# Substitutions in a minibinder against a phosphate ABC transporter substrate-binding protein

A phenylalanine on a target helix, surrounded by four binder side chains in the starting model, was the most distinctive residue of the site. The target was a phosphate ABC transporter substrate-binding protein from Colwelliaceae, and the binder was a 91-residue minibinder. All structures and binding changes were computed, not measured in the laboratory.

Target sequence: MNKLKLLLLSSCFTAFSSQAVTVIVHPSNADALDKKAVKKIFLGKTKKFPNGDEAIPIDLKSGQLRGDFLKAVVGKSESQFKAYWSKLVFTGKGQAPRSVDSEAEIVDLISKNPNLIGYVSDGAVNDSVKSVGQF

Starting binder: SRRALERLAEQIADIEFDDDRQYRRDLRSFARDLRDFFRRWLDIDAARTRRERERLERKVFDLLDDPNGDPNEAMEYALQMLRIARDYLNR

Co-folded model of the target and the binder:
Amino acid sequence: MNKLKLLLLSSCFTAFSSQAVTVIVHPSNADALDKKAVKKIFLGKTKKFPNGDEAIPIDLKSGQLRGDFLKAVVGKSESQFKAYWSKLVFTGKGQAPRSVDSEAEIVDLISKNPNLIGYVSDGAVNDSVKSVGQF
Amino acid sequence: SRRALERLAEQIADIEFDDDRQYRRDLRSFARDLRDFFRRWLDIDAARTRRERERLERKVFDLLDDPNGDPNEAMEYALQMLRIARDYLNR
Repeated sequence: MNKLKLLLLSSCFTAFSSQAVTVIVHPSNADALDKKAVKKIFLGKTKKFPNGDEAIPIDLKSGQLRGDFLKAVVGKSESQFKAYWSKLVFTGKGQAPRSVDSEAEIVDLISKNPNLIGYVSDGAVNDSVKSVGQF
Repeated sequence: SRRALERLAEQIADIEFDDDRQYRRDLRSFARDLRDFFRRWLDIDAARTRRERERLERKVFDLLDDPNGDPNEAMEYALQMLRIARDYLNR
């Protein structure tokens, strides 16, 4: 591949890496959550929303969106996140987030349970859930 | 014994991911301590269990000895080895 083609390929990769991820909760949840609060919930460092209610993270099983969320919000690669939770589960210090197959399933679960927090692409957000931030 | 296993569990729980060099060194140190645990405290009689433990051990050290090896993958194998030890002590 010549240097011109390598430059164009690099530019394309940069454009794709800037996509936003939307964090969602149940509409009844009035909390304002910043990136740090979301990170702590997904790492099991806190088990409650600021309002005192239980906060239960929902993850995706795989995909680009998951990788983007983990890097942008949690600050970990997929392999680092897996190793982190494997370590905590084995040592009895927590339970890994439940993972589901699709963004539609995340929206459906969160629409029904005010204790859940998850993430989706912007296009998957609907009126049954509340966006707490794009990252 | 069980206290030695508890110390190993605390050791791996305390390993930090932030500095790659330190992460690899701490995980290698853990893997060596776990190997010594097997030599000292466990009689691994079943050939299949011994073969699996040795396979996992090789994977851990091969990944850590390779500059391009993934230490997160090595962590997963190290945890599997620790599970073997715990299962043996719990029967």

Binder helix 4 gathered Leu79, Leu82, Arg83 and Arg86 around that phenylalanine, target Phe90. Helix 1 and the following loop formed backbone hydrogen bonds to target Lys87. Each mutant was built on the current lead, initially the starting binder, and compared with it.

## 1. Positions 13 and 17

Histidine in place of Ala13, with isoleucine in place of Phe17, raised predicted affinity. His13 kept the backbone hydrogen bond to target Lys87 and the contact with Thr91, and also reached Leu88 and Lys93. In the binder loop, Ile17 lay against target Gln80 and Tyr84, whereas phenylalanine had met Ala83, Tyr84 and Lys87. Binder Asp18 gained a salt bridge to target Lys76. Either substitution could have supplied the benefit, and both were carried forward.

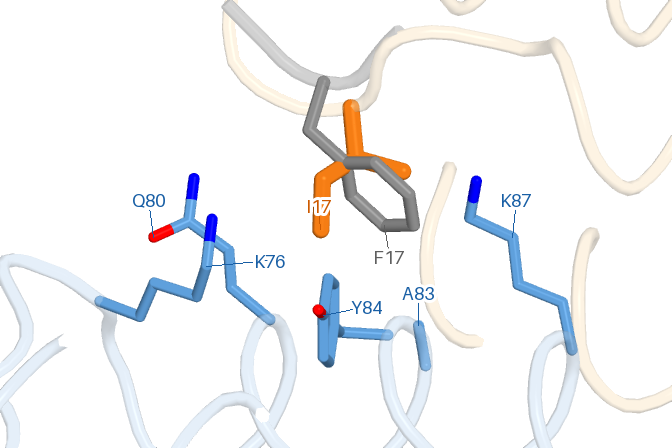
Isoleucine (orange) in place of Phe17 (gray), with target Lys76, Gln80, Ala83, Tyr84 and Lys87 in blue. The close-ups each come from a single predicted structure, whose polar contacts are dashed; only those that persist from model to model count as bonds in the text.

## 2. Positions 10 and 23

Modeling suggested that, with aspartate in place of Glu10 and arginine in place of Tyr23, the binder lost much of its affinity. Glu10 in helix 1 had only grazed target Lys93, as Tyr23 in helix 2 had target Ala83. The mutant could not be placed reliably on the target, a result those marginal contacts did not explain.

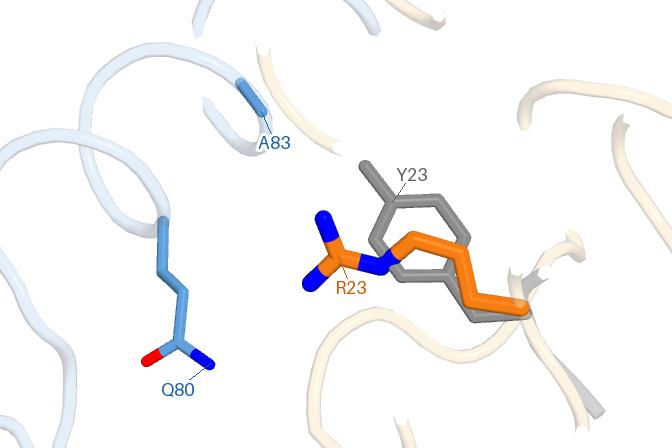
Arginine in place of Tyr23, with target Gln80 and Ala83.

## 3. Position 5

Next to the current lead, the mutant with phenylalanine in place of Leu5 was predicted to bind far better. Leucine had made no consistent target contact, whereas the larger ring reached from helix 1 to target Phe90. The binder loop also changed: Ile17 gained contact with target Ala83 and a backbone hydrogen bond to Lys76, while binder Asp18 exchanged its salt bridge for a backbone hydrogen bond to target Gln80. Aromatic packing, the new loop contacts or both may have helped. Phe5 was carried forward.

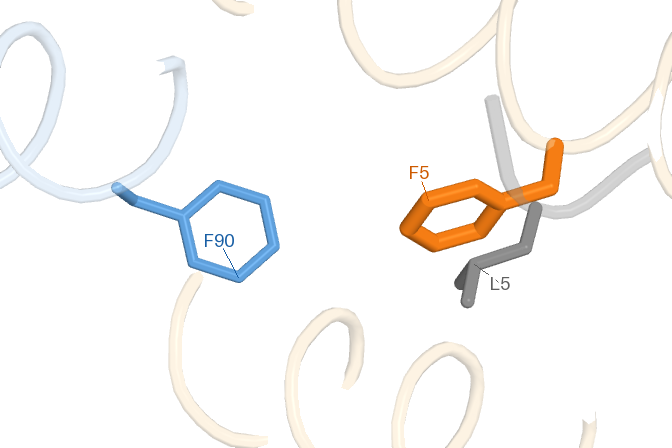
Phenylalanine in place of Leu5, with target Phe90.

## 4. Positions 18 and 86

Alanine in place of Asp18, with methionine in place of Arg86, was of interest because it greatly impaired predicted binding. Ala18 lost the loop's backbone hydrogen bond to target Gln80. In helix 4, Met86 still rested against target Phe90 but could not reproduce arginine's hydrogen bond to its backbone. Either loss might have been costly.

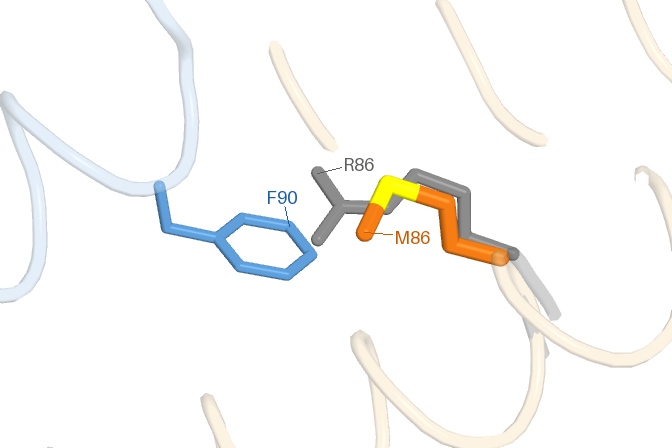
Methionine in place of Arg86, with target Phe90.

## 5. Position 86

Once leucine stood in place of Arg86, predicted affinity was far lower. Leucine made no hydrogen bond to target Phe90 and scarcely reached it. The binder loop also reverted, losing the contacts gained in mutant 3 and regaining the salt bridge to target Lys76. This single substitution suggested that arginine suited the position by combining a long packing surface with a hydrogen-bond donor.

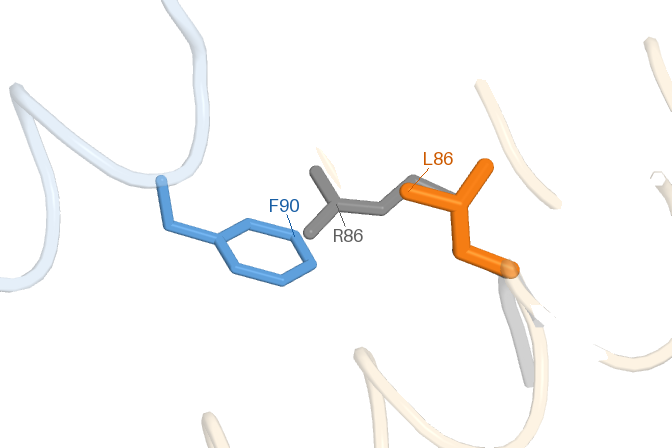
Leucine in place of Arg86, with target Phe90.

## 6. Positions 16 and 76

Glutamine in place of both Glu16 and Glu76 lowered predicted affinity. Loop position 16 lost a faint contact with target Lys76. In helix 4, Gln76 kept the hydrogen bond to target Ser86 and added contact with Lys82. Binder Met75 reached target Lys87, and the loop reverted as in mutant 5. Removing two negative charges near a lysine-rich surface may have weakened attraction, but neither substitution was tested alone.

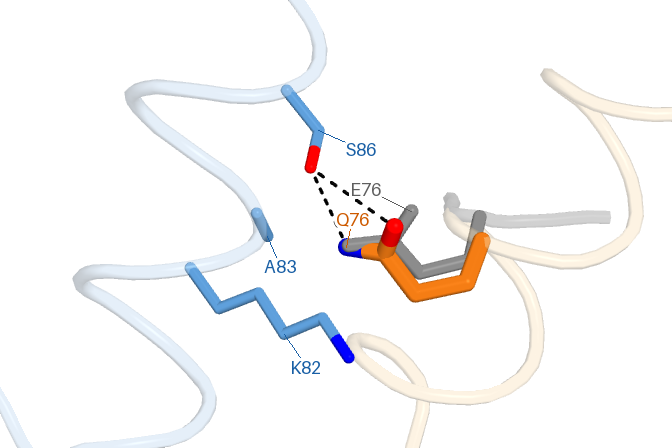
Glutamine in place of Glu76, with target Lys82, Ala83 and Ser86.

## 7. Positions 15 and 17

Modeling indicated that, with tryptophan in place of Ile15 and serine in place of Ile17, affinity fell sharply. Both loop isoleucines had formed backbone hydrogen bonds, to target Lys87 and Lys76 respectively, and Ile17 had nestled against target Gln80, Ala83 and Tyr84. No dependable binding arrangement emerged. Added bulk at one position or lost nonpolar surface at the other may have unsettled the loop.

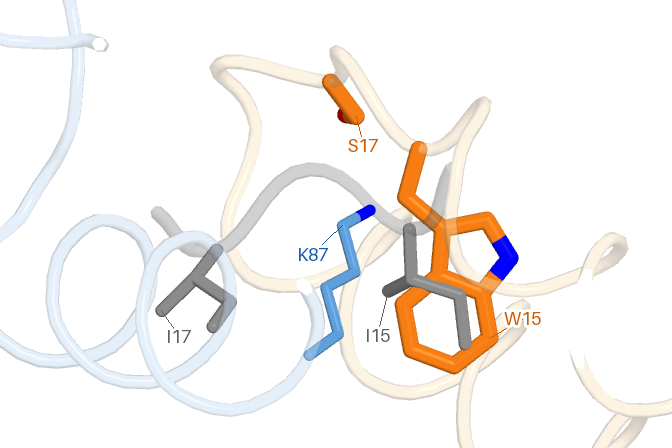
Tryptophan in place of Ile15 and serine in place of Ile17, with target Lys87 and the old binder overlaid on the new pose.

## 8. Positions 9 and 85

Compared with the current lead, the mutant with leucine in place of Ala9 and valine in place of Ala85 was predicted to bind about equally well. Ala9 in helix 1 had brushed target Thr91, and leucine reached target Phe90. Position 85 in helix 4 made no lasting target contact in either form. The extra nonpolar surface brought no evident net benefit, and neither substitution was kept.

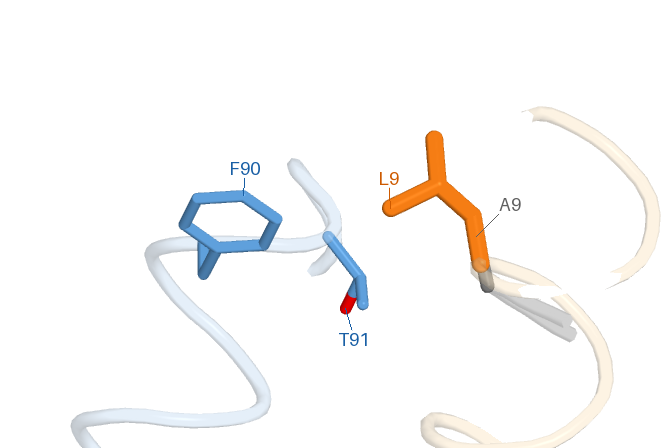
Leucine in place of Ala9, with target Phe90 and Thr91.

## 9. Position 13

Tyrosine in place of His13 merited attention because it impaired predicted binding. Tyrosine preserved the backbone hydrogen bond from helix 1 to target Lys87 and the contacts with Thr91 and Lys93. It also touched target Leu88, which histidine no longer did in the current lead. Binder Met75 gained contact with target Lys87, but the loop reverted. The larger ring may have been accommodated at the loop's expense.

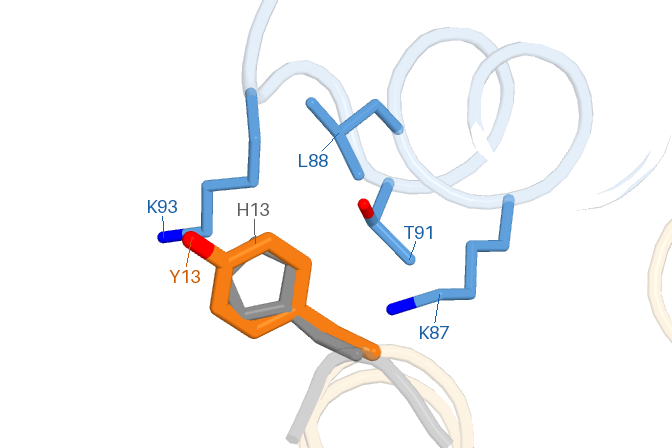
Tyrosine in place of His13, with target Lys87, Leu88, Thr91 and Lys93.

## 10. Positions 5 and 13

With valine in place of Phe5 and phenylalanine in place of His13, expected affinity was much lower. The short valine lost contact with target Phe90. Phe13 made the same contacts as tyrosine had, and the loop again gave up its backbone hydrogen bonds to target Lys76 and Gln80. Mutants 3 and 9 suggested that both helix 1 substitutions could have contributed.

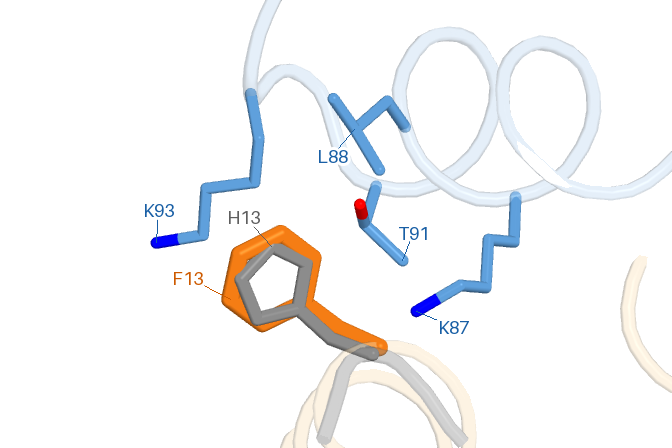
Phenylalanine in place of His13, with target Lys87, Leu88, Thr91 and Lys93.

## 11. Positions 17 and 82

Tryptophan in place of both Ile17 and Leu82 sharply reduced predicted affinity. Ile17 had fitted the loop against target Gln80, Ala83 and Tyr84, while Leu82 in helix 4 had adjoined target Phe90. The mutant's placement was too uncertain to assign contacts. One or both positions may have lacked room for an indole ring.

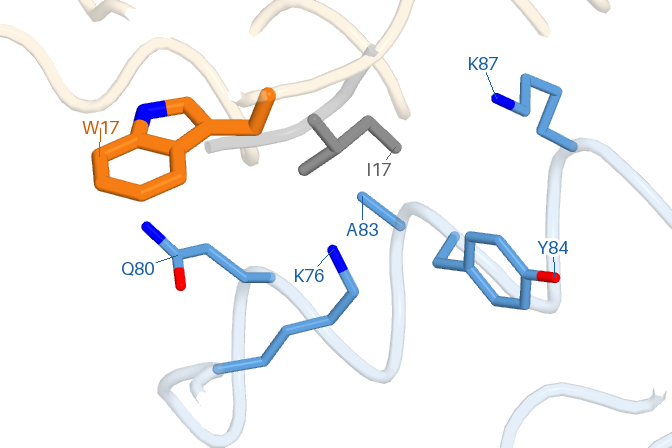
Tryptophan in place of Ile17, with target Lys76, Gln80, Ala83, Tyr84 and Lys87.

## 12. Position 76

Modeling suggested that, with lysine in place of Glu76, the binder suffered a large loss of affinity. Glutamate had hydrogen-bonded to target Ser86, whereas lysine found no steady partner, and the binder loop reverted. Repulsion between the new positive charge on helix 4 and nearby target Lys82 was a plausible reason for a steeper decline than in the glutamine-bearing mutant 6.

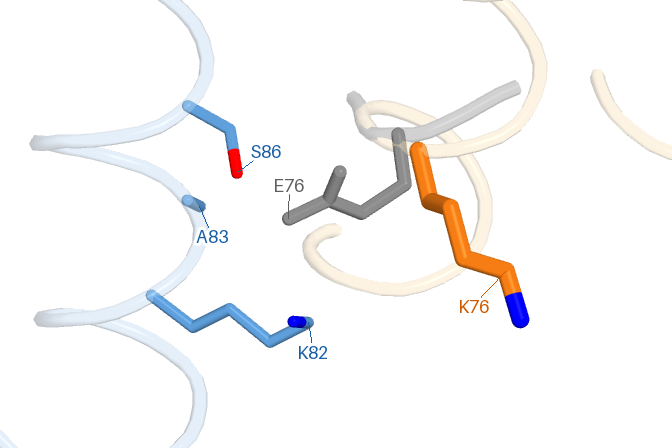
Lysine in place of binder Glu76, with target Lys82, Ala83 and Ser86.

## 13. Positions 17 and 19

Next to the current lead, the mutant with valine in place of Ile17 and asparagine in place of Asp19 was predicted to bind far worse. Valine touched target Lys76 and Gln80 but no longer Ala83 or Tyr84, and its backbone hydrogen bond moved to Gln80. Asn19 lost aspartate's hydrogen bond to target Gln80. Binder Ile15 and Asp18 also lost their backbone hydrogen bonds, although the salt bridge returned. Two conservative substitutions together thus appeared sufficient to shift the loop.

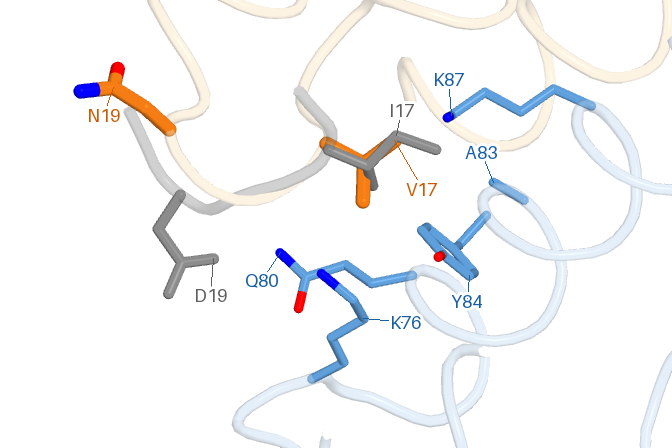
Valine in place of Ile17 and asparagine in place of Asp19, with target Lys76, Gln80, Ala83, Tyr84 and Lys87.

## 14. Positions 13 and 70

Tryptophan in place of His13, with glutamine in place of Asp70, was notable because it severely impaired predicted binding. His13 had engaged target Lys87, Thr91 and Lys93, while Asp70, in a binder loop, had only skimmed target Ser79. No trustworthy complex was obtained. Poor tolerance of larger rings at position 13 would agree with mutants 9 and 10, although Gln70 could also have contributed.

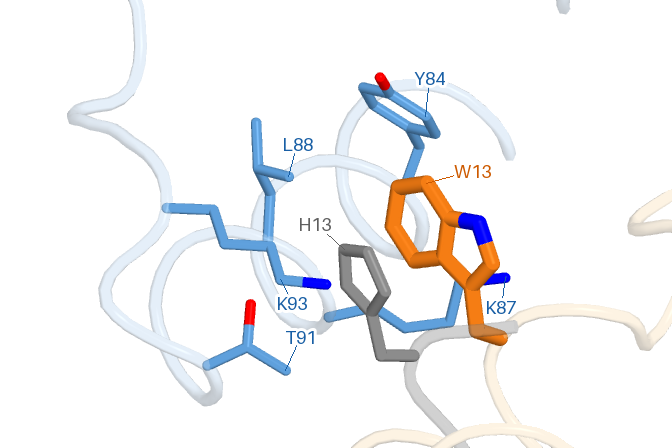
Tryptophan in place of His13, with target Tyr84, Lys87, Leu88, Thr91 and Lys93.

## 15. Positions 9 and 18

Once tyrosine stood in place of Ala9 and asparagine in place of Asp18, predicted affinity was essentially unchanged. Tyr9 lay against target Phe90 and Thr91 and hydrogen-bonded to their backbones, while Asn18 kept the loop's backbone hydrogen bond to target Gln80. Binder Ile12 also engaged target Lys87. However, target Phe90 lost its contact with binder Phe5 and its hydrogen bond from binder Arg86. Gains and losses may have canceled, and the current lead was retained.

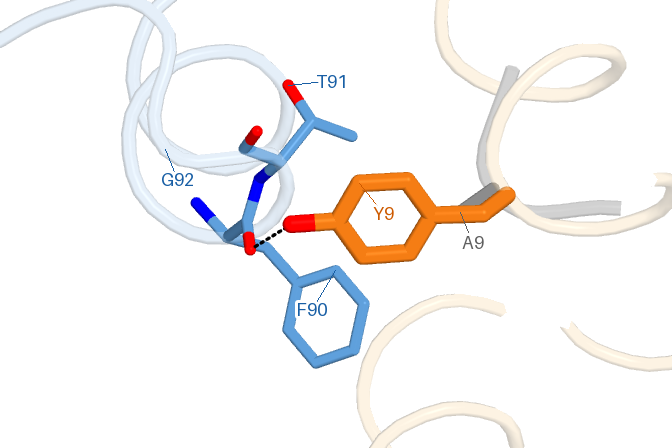
Tyrosine in place of Ala9, with target Phe90, Thr91 and Gly92.

## 16. Positions 75 and 86

Arginine in place of Met75, with leucine in place of Arg86, greatly lowered predicted affinity. The original helix 4 residues had contacted target Ala83 and Phe90 respectively, and the mutant could not be positioned with confidence. Because Leu86 alone had caused a large decline, any cost of placing a charge near target Ala83 remained unresolved.

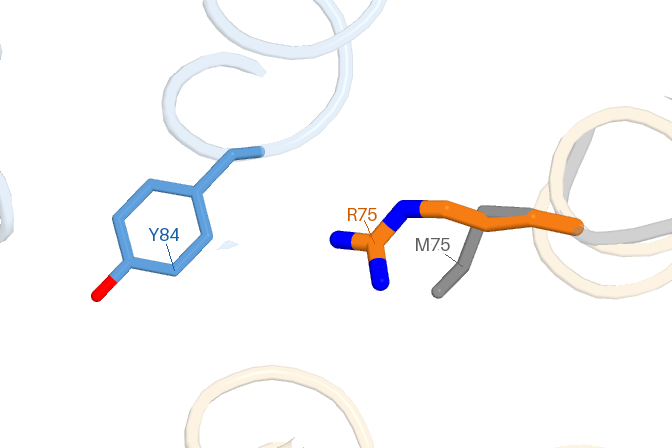
Arginine in place of Met75, with target Tyr84 and the old binder overlaid on the new pose.

## 17. Positions 76 and 82

Modeling suggested that, with leucine in place of Glu76 and methionine in place of Leu82, the binder gained affinity. Leu76 gave up the hydrogen bond to target Ser86 and leaned against target Lys82, while binder Met82 maintained contact with target Phe90. Binder Ile12 reached target Lys87, and binder Phe5 lost contact with Phe90. Leucine may have suited the hydrocarbon portion of the lysine, or flexible methionine may have fitted the aromatic ring better. Their effects were not separated, and both were kept.

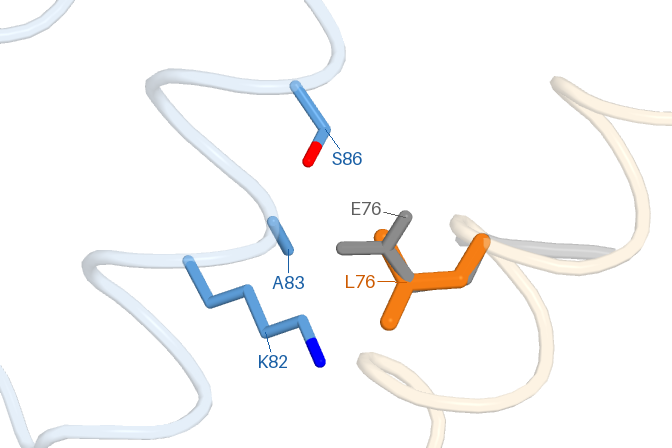
Leucine in place of Glu76, with target Lys82, Ala83 and Ser86.

## What the predictions favored

Mutant 17 was the best design overall, with a confidently modeled interface and far better predicted binding than the start. It differed from the starting binder by Phe5, His13, Ile17, Leu76 and Met82.

Final binder: SRRAFERLAEQIHDIEIDDDRQYRRDLRSFARDLRDFFRRWLDIDAARTRRERERLERKVFDLLDDPNGDPNEAMLYALQMMRIARDYLNR

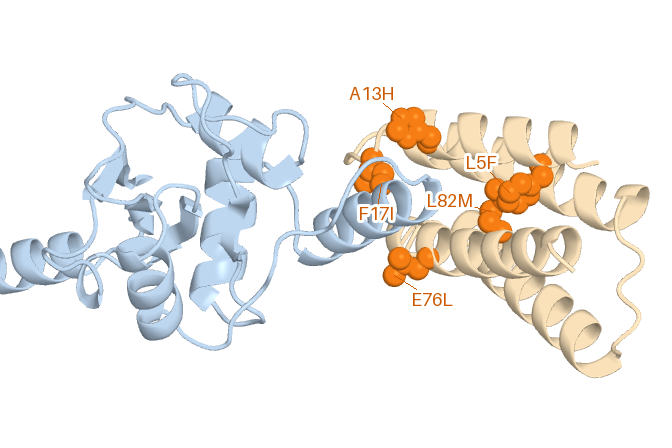
The final complex, with the target in pale blue, the binder in pale orange and side chains that differ from the start as orange spheres.

The predictions favored enclosing target Phe90 with binder Leu79, Met82, Arg83 and Arg86, the last also donating a hydrogen bond to its backbone. Phenylalanine was strongly favored at binder position 5, although its direct contact did not persist. Elsewhere on helix 4, Asn72 hydrogen-bonded to target Ser79, Met75 covered target Ala83, and nonpolar Leu76, tested only alongside Met82, met target Lys82.

In helix 1 and the loop, the favored combination was a compact histidine at position 13, isoleucines at 15 and 17, and aspartate at 19. These binder residues supplied hydrogen bonds to target Lys87, Lys76 and Gln80, as well as packing against Tyr84 and Thr91. Extra contacts from binder position 9 brought no net gain in the pairs tested. The predictions argued against lysine at binder position 76, nonpolar replacements for Arg86, larger rings at 13 and, on evidence from paired substitutions only, larger or smaller side chains in place of the loop isoleucines.